The target is a sigma factor-like helix-turn-helix DNA-binding protein from Streptomyces, possibly just one domain of it. Its site is a mostly helical surface mixing hydrophobic, polar and charged side chains.

Target sequence: MCWRQATPLDAPGENPIGEEDRQLLILLVSGLKDEAIARQLGWSVRTMRRRMSRLLESLGAANRFQAGVIAARSGWL

The binder is a nanobody, numbered sequentially rather than by an antibody scheme. Starting sequence: QVQLQESGGGLVQPGGSLRLSCAASGSDLSDYNVGWYRQPPGKQREWVATIFSDGSTRYADSVKGRFAISRDNAKNTVYLQMNDLKPEDTAVYYCNAVYNEEESWGQGTQVTVSS

Every structure and outcome here is a computer model's view of the interface, and none comes from an experiment.

What does D54N/E101N do to the starting design? In CDR2, binder Asp54 forms a salt bridge with target Arg22 and rests on Ile26. In CDR3, Glu101 touches target Gly31 and shares a backbone hydrogen bond with Ser30.

Prediction: Binding strengthens, and this variant becomes the running best. The two asparagines keep those contacts except the salt bridge, which therefore seems dispensable. The contacts do not explain the gain.

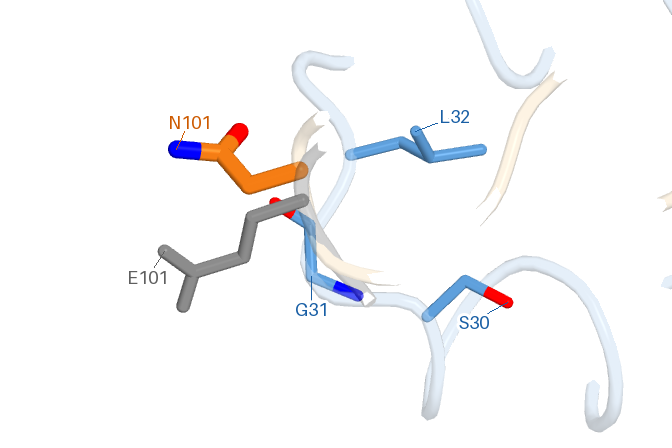
E101N near target Ser30, Gly31 and Leu32, with the old side chain gray, the new one orange and target residues blue. Throughout, dashed lines are the polar contacts of just the one model drawn; the discussion ignores those that don't recur across predictions.

How does F52E fare? Binder Phe52, in CDR2, lies against target Gln23, Ile26, Leu27 and Leu41.

Prediction: Binding is expected to weaken sharply, and the model finds no reliable pose. Glutamate probably cannot replace a broad, nonpolar ring on this largely hydrophobic patch.

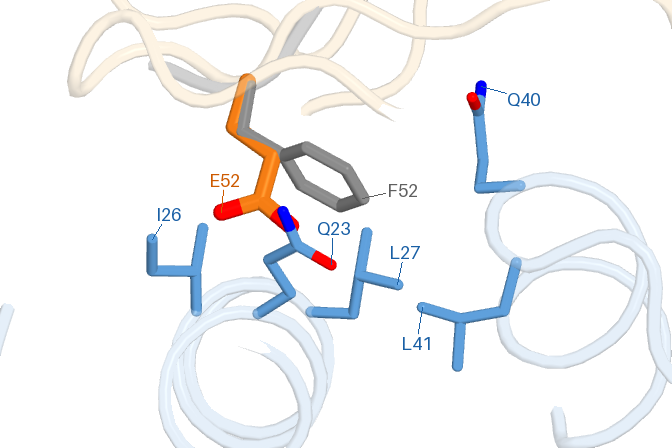
F52E overlaid on the earlier pose, with target Gln23, Ile26, Leu27, Gln40 and Leu41.

What about F52Q/V98M? This changes the same ring along with CDR3's Val98, which touches target Leu32 and Gln40.

Prediction: Modelled binding is far weaker, with no dependable placement. Losing the ring is a likely cause, though methionine's share is unknown.

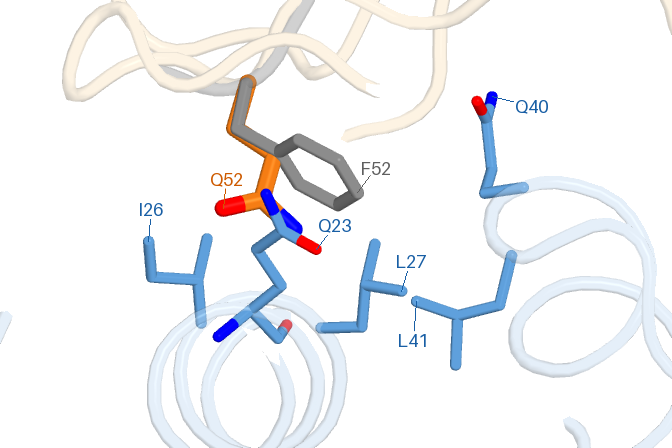
F52Q overlaid on the earlier pose, with target Gln23, Ile26, Leu27, Gln40 and Leu41.

What follows from L29S/Y32N/V34T/V98I? In the binder's CDR1, Leu29 and Tyr32 make no lasting target contact, and Val34 grazes target Gln40. Val98 sits against target Leu32 and Gln40.

Prediction: These swaps are predicted to strengthen binding and join the running best. Ser29 and Asn32 stay off the target, Thr34 still grazes Gln40, and Ile98 rests on Leu32. Binder Asn100 and Asn101 lose their backbone hydrogen bonds to target Ser30. The larger isoleucine may suit Leu32, but no single swap can be credited.

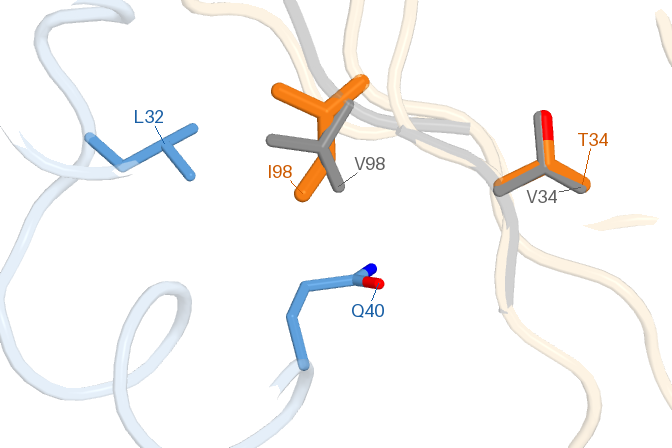
V98I and V34T with target Leu32 and Gln40.

What happens with I98V/N101E, which restores the starting residues at both positions? Binder Ile98 touches target Leu32, and Asn101 touches Gly31.

Prediction: Computed binding weakens, so the running best stands. Val98 regains target Gln40 and Glu101 regains the backbone bond to Ser30, so these contacts do not account for the decline. Isoleucine's extra bulk or asparagine's neutrality may matter more.

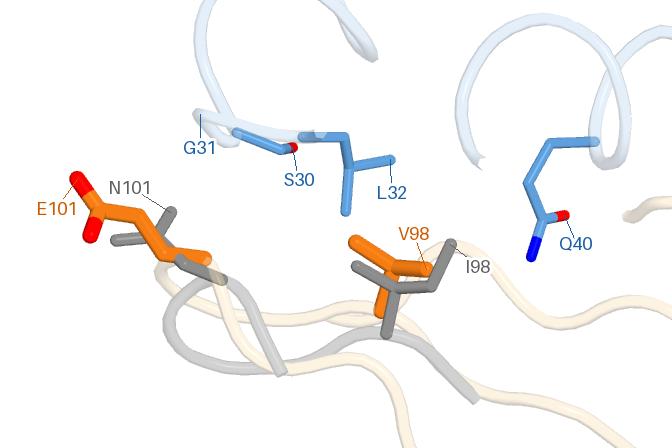
I98V and N101E with target Ser30, Gly31, Leu32 and Gln40.

What is the effect of F52A, which trims the binder's ring over target Gln23, Ile26, Leu27 and Leu41 to a methyl group?

Prediction: The variant is predicted to weaken binding greatly, and its pose is uncertain. Alanine adds no charge, so the missing ring is probably reason enough.

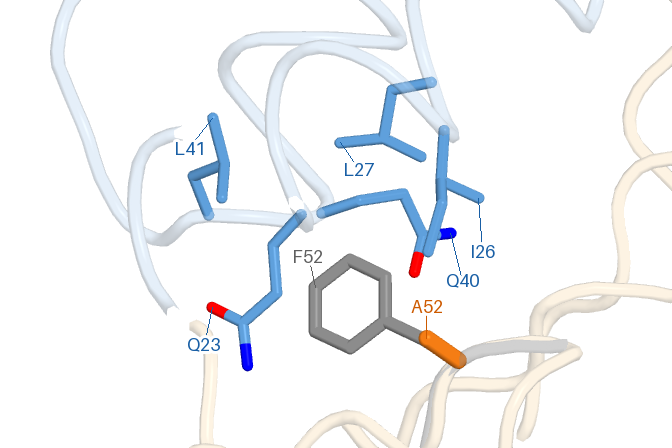
F52A overlaid on the earlier pose, with target Gln23, Ile26, Leu27, Gln40 and Leu41.

How does N33M/T34R/N54S/R58Q compare? Binder Asn33 touches target Leu27, Thr34 grazes Gln40, and Asn54 meets Ile26. CDR2's Arg58 forms a salt bridge with target Glu20, hydrogen-bonds to the Leu41 backbone, and lies against Leu41 and Trp43.

Prediction: Expected binding falls steeply, and no convincing complex emerges. Glutamine cannot form the salt bridge, and the bulkier CDR1 residues may crowd the interface, but these effects cannot be separated.

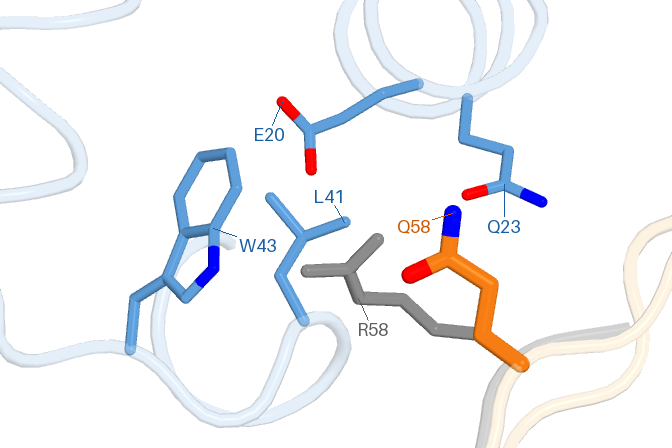
R58Q overlaid on the earlier pose, with target Glu20, Gln23, Leu41 and Trp43.

What does T34D/T50L/T57I/R58A bring? Binder Thr34 and Thr57 brush target Gln40 and Gln23, respectively. Thr50, in CDR2, hydrogen-bonds to the target's Gln40 backbone, and Arg58 pairs with Glu20.

Prediction: The model expects much weaker binding and cannot place the nanobody reliably. Leucine lacks threonine's hydroxyl and alanine lacks arginine's charge, and either loss could contribute.

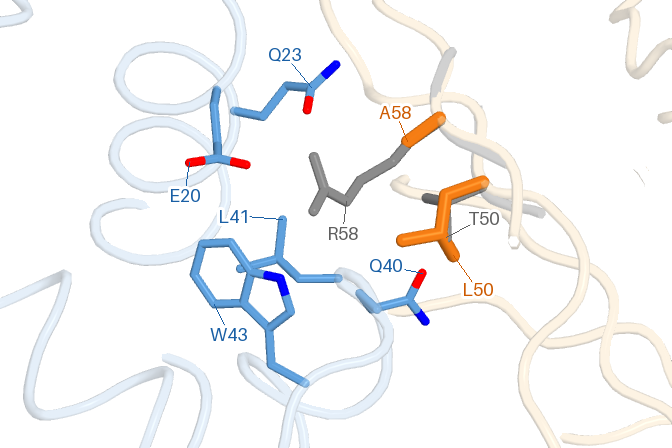
R58A and T50L overlaid on the earlier pose, with target Glu20, Gln23, Gln40, Leu41 and Trp43.

How does G35Q/N101Q turn out? Binder Gly35, in CDR1, only skims target Gln40, while Asn101 rests on Gly31.

Prediction: A large loss of binding is predicted. Gln35 now presses against target Gln40, and Gln101 merely brushes Ser30 and Leu32. Binder Asn33, Asn54 and Ser56 lose their packing with target Leu27, Ile26 and Glu19, respectively. The added bulk may prop the surfaces apart.

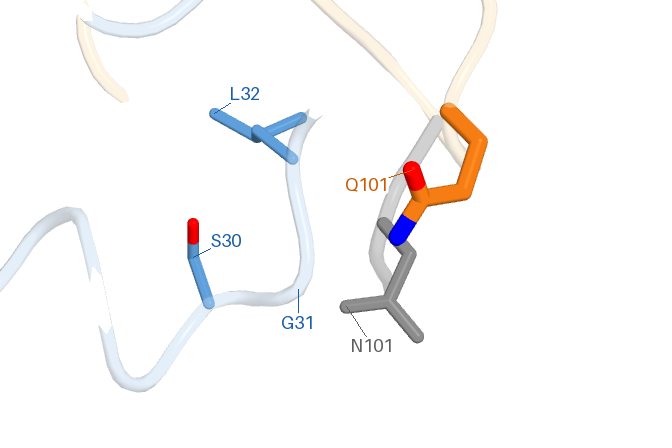
N101Q with target Ser30, Gly31 and Leu32.

What about F52L, which puts a branched hydrophobic side chain where the binder's ring meets target Gln23, Ile26, Leu27 and Leu41?

Prediction: Binding is computed to be far weaker, and the pose shifts. Leu52 keeps only target Leu41. Binder Asn33 leaves Leu27, Trp47 leaves Leu41, and Thr50 loses its bond to the Gln40 backbone. New hydrogen bonds, from binder Asn33 and Ser53 to target Gln23 and from Asn33 to the Gln40 backbone, do not compensate. The ring seems to set how the whole nanobody sits.

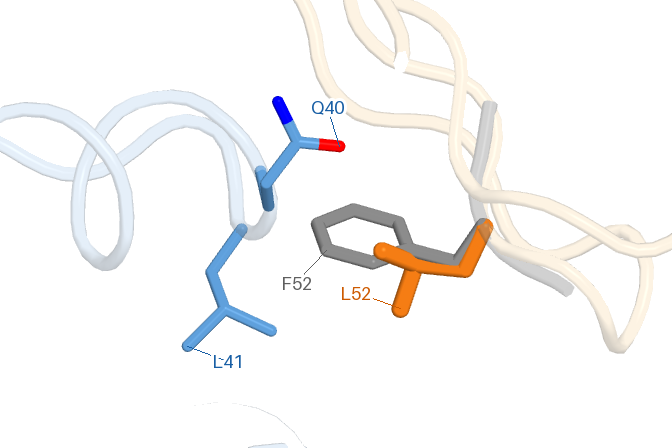
F52L with target Gln40 and Leu41, the old binder overlaid on the new pose.

What results from G35R/F52W/N54H/E103G? Binder Gly35 skims target Gln40, Phe52 covers the patch around Leu27, and Asn54 touches Ile26. CDR3's Glu103 contacts target Ala36 and forms a salt bridge with Arg39.

Prediction: Predicted binding drops heavily, leaving no trustworthy pose. Arginine and tryptophan may be too large, and glycine gives up the salt bridge. Tryptophan cannot be judged separately here.

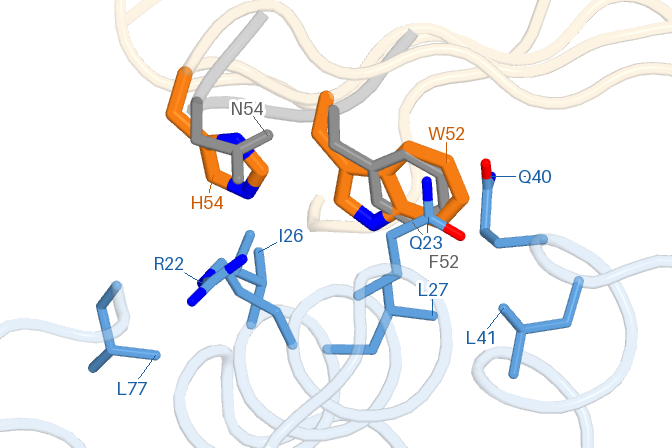
F52W and N54H overlaid on the earlier pose, with target Arg22, Gln23, Ile26, Leu27, Gln40, Leu41 and Leu77.

How does F52S fare, with a small polar side chain replacing the binder's ring against target Gln23, Ile26, Leu27 and Leu41?

Prediction: It is predicted to weaken binding severely, and the docking is unresolved. Like alanine, serine probably leaves the patch uncovered.

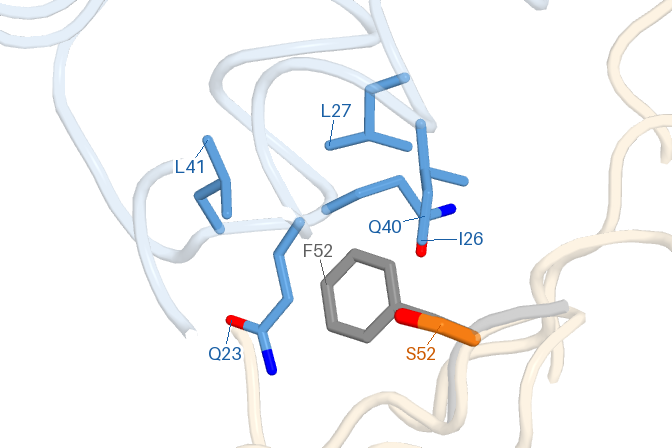
F52S overlaid on the earlier pose, with target Gln23, Ile26, Leu27, Gln40 and Leu41.

What does S56N do? Binder Ser56, in CDR2, touches target Glu19 and hydrogen-bonds to Gln23.

Prediction: Modelled binding is much weaker, and no arrangement is credible. Asparagine can also hydrogen-bond, so serine's small size or exact geometry probably matters.

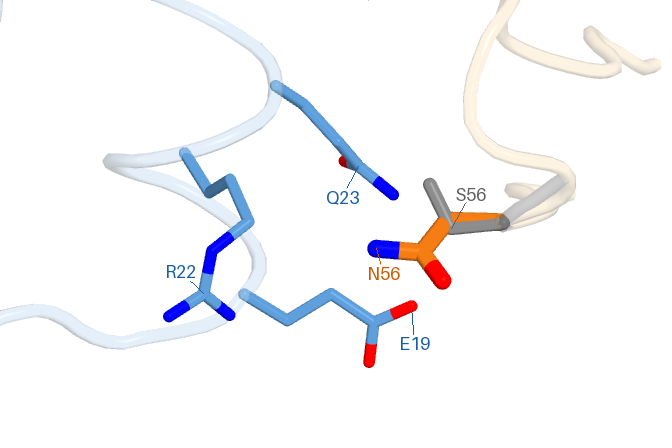
S56N overlaid on the earlier pose, with target Glu19, Arg22 and Gln23.

What comes of F52L/S53N/R58N/N96S? Binder Phe52 covers the hydrophobic patch, Ser53 grazes target Ile26, Arg58 pairs with Glu20, and CDR3's Asn96 hydrogen-bonds to Gln40.

Prediction: Binding is expected to weaken greatly, with the nanobody in a different pose. Ser96 keeps the Gln40 bond, but Leu52 only brushes target Ile26, Asn53 has no stable contact, and Asn58 moves to Ile26 and Leu77. F52L is damaging alone, and losing the salt bridge may add to the displacement.

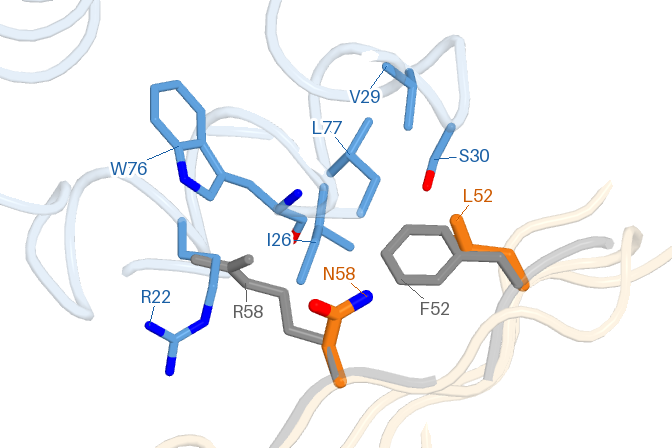
R58N and F52L with target Arg22, Ile26, Val29, Ser30, Trp76 and Leu77, the old binder overlaid on the new pose.

How does N33L/T50D/R58K/N96I compare? Binder Asn33 touches target Leu27, and Arg58 pairs with Glu20. Thr50 hydrogen-bonds to the backbone of target Gln40, and Asn96 also bonds to that residue.

Prediction: Computed binding is far weaker, without a dependable pose. Isoleucine's side chain cannot hydrogen-bond, and aspartate may be repelled by a backbone carbonyl, so disruption around Gln40 is one plausible cause.

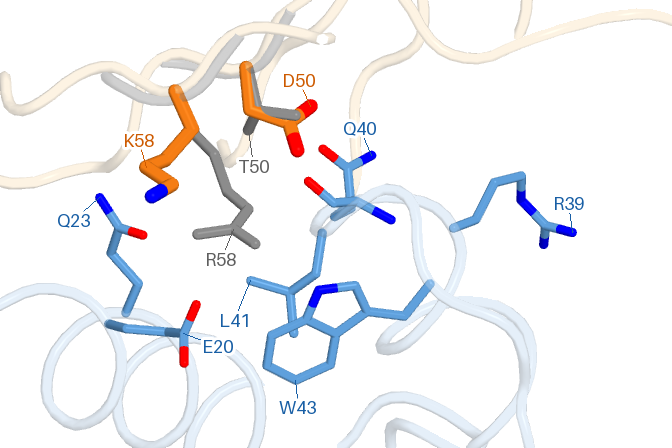
R58K and T50D overlaid on the earlier pose, with target Glu20, Gln23, Arg39, Gln40, Leu41 and Trp43.

What does R58K do alone? Binder Arg58 pairs with target Glu20, bonds to the Leu41 backbone, and lies against Leu41 and Trp43.

Prediction: The swap is predicted to strengthen binding and enters the running best. Lys58 keeps the salt bridge and both Leu41 interactions, leaves Trp43, and packs against Glu20. Its slimmer tip may fit better while supplying the same charge. The previous variant's decline therefore probably comes from its other swaps.

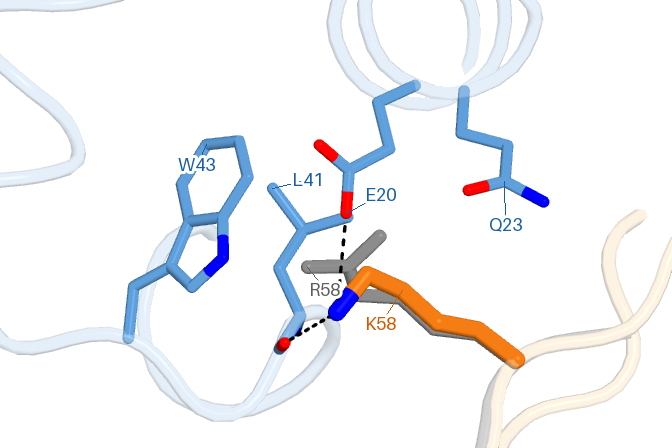
R58K with target Glu20, Gln23, Leu41 and Trp43.

What is the effect of F52I? In the running best, binder Phe52 lies against target Gln23, Leu27 and Leu41.

Prediction: Expected binding weakens sharply, and the model settles on no pose. As with leucine, being hydrophobic seems insufficient without the ring's shape and reach.

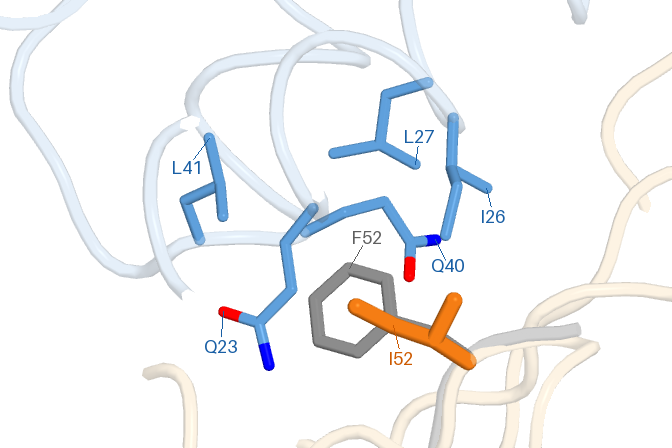
F52I overlaid on the earlier pose, with target Gln23, Ile26, Leu27, Gln40 and Leu41.

The best design overall carries L29S/Y32N/V34T/D54N/R58K/V98I/E101N. It is predicted to bind far more strongly than the start, with a confidently modelled interface.

Final sequence: QVQLQESGGGLVQPGGSLRLSCAASGSDSSDNNTGWYRQPPGKQREWVATIFSNGSTKYADSVKGRFAISRDNAKNTVYLQMNDLKPEDTAVYYCNAIYNNEESWGQGTQVTVSS

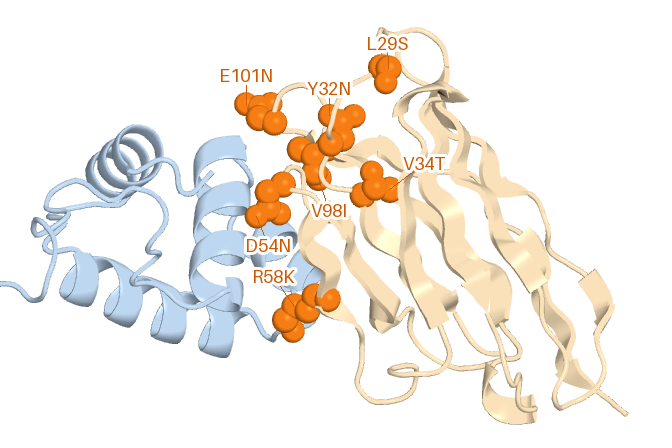
The final complex, with the target pale blue, the binder pale orange and side chains that differ from the start as orange spheres.

The predictions favor phenylalanine at binder position 52, over target Gln23, Leu27 and Leu41, and every replacement tried alone is strongly disfavored. They also favor a small serine at 56 bonding to target Gln23, and a positive charge at 58 facing Glu20, with lysine ahead of arginine. Ile98 against target Leu32 and neutral Asn54 and Asn101 are favored too, though only in combinations.

The best model also keeps binder Thr50 and Asn96 hydrogen-bonded to target Gln40, Glu103 paired with Arg39, and framework Tyr37, Trp47 and Trp105 along the target's Arg39 to Gly42 stretch. These contacts are never tested singly. The predictions caution against removing them, adding bulk at binder positions 35 or 56, or trading the ring at 52 for a polar, small or branched side chain.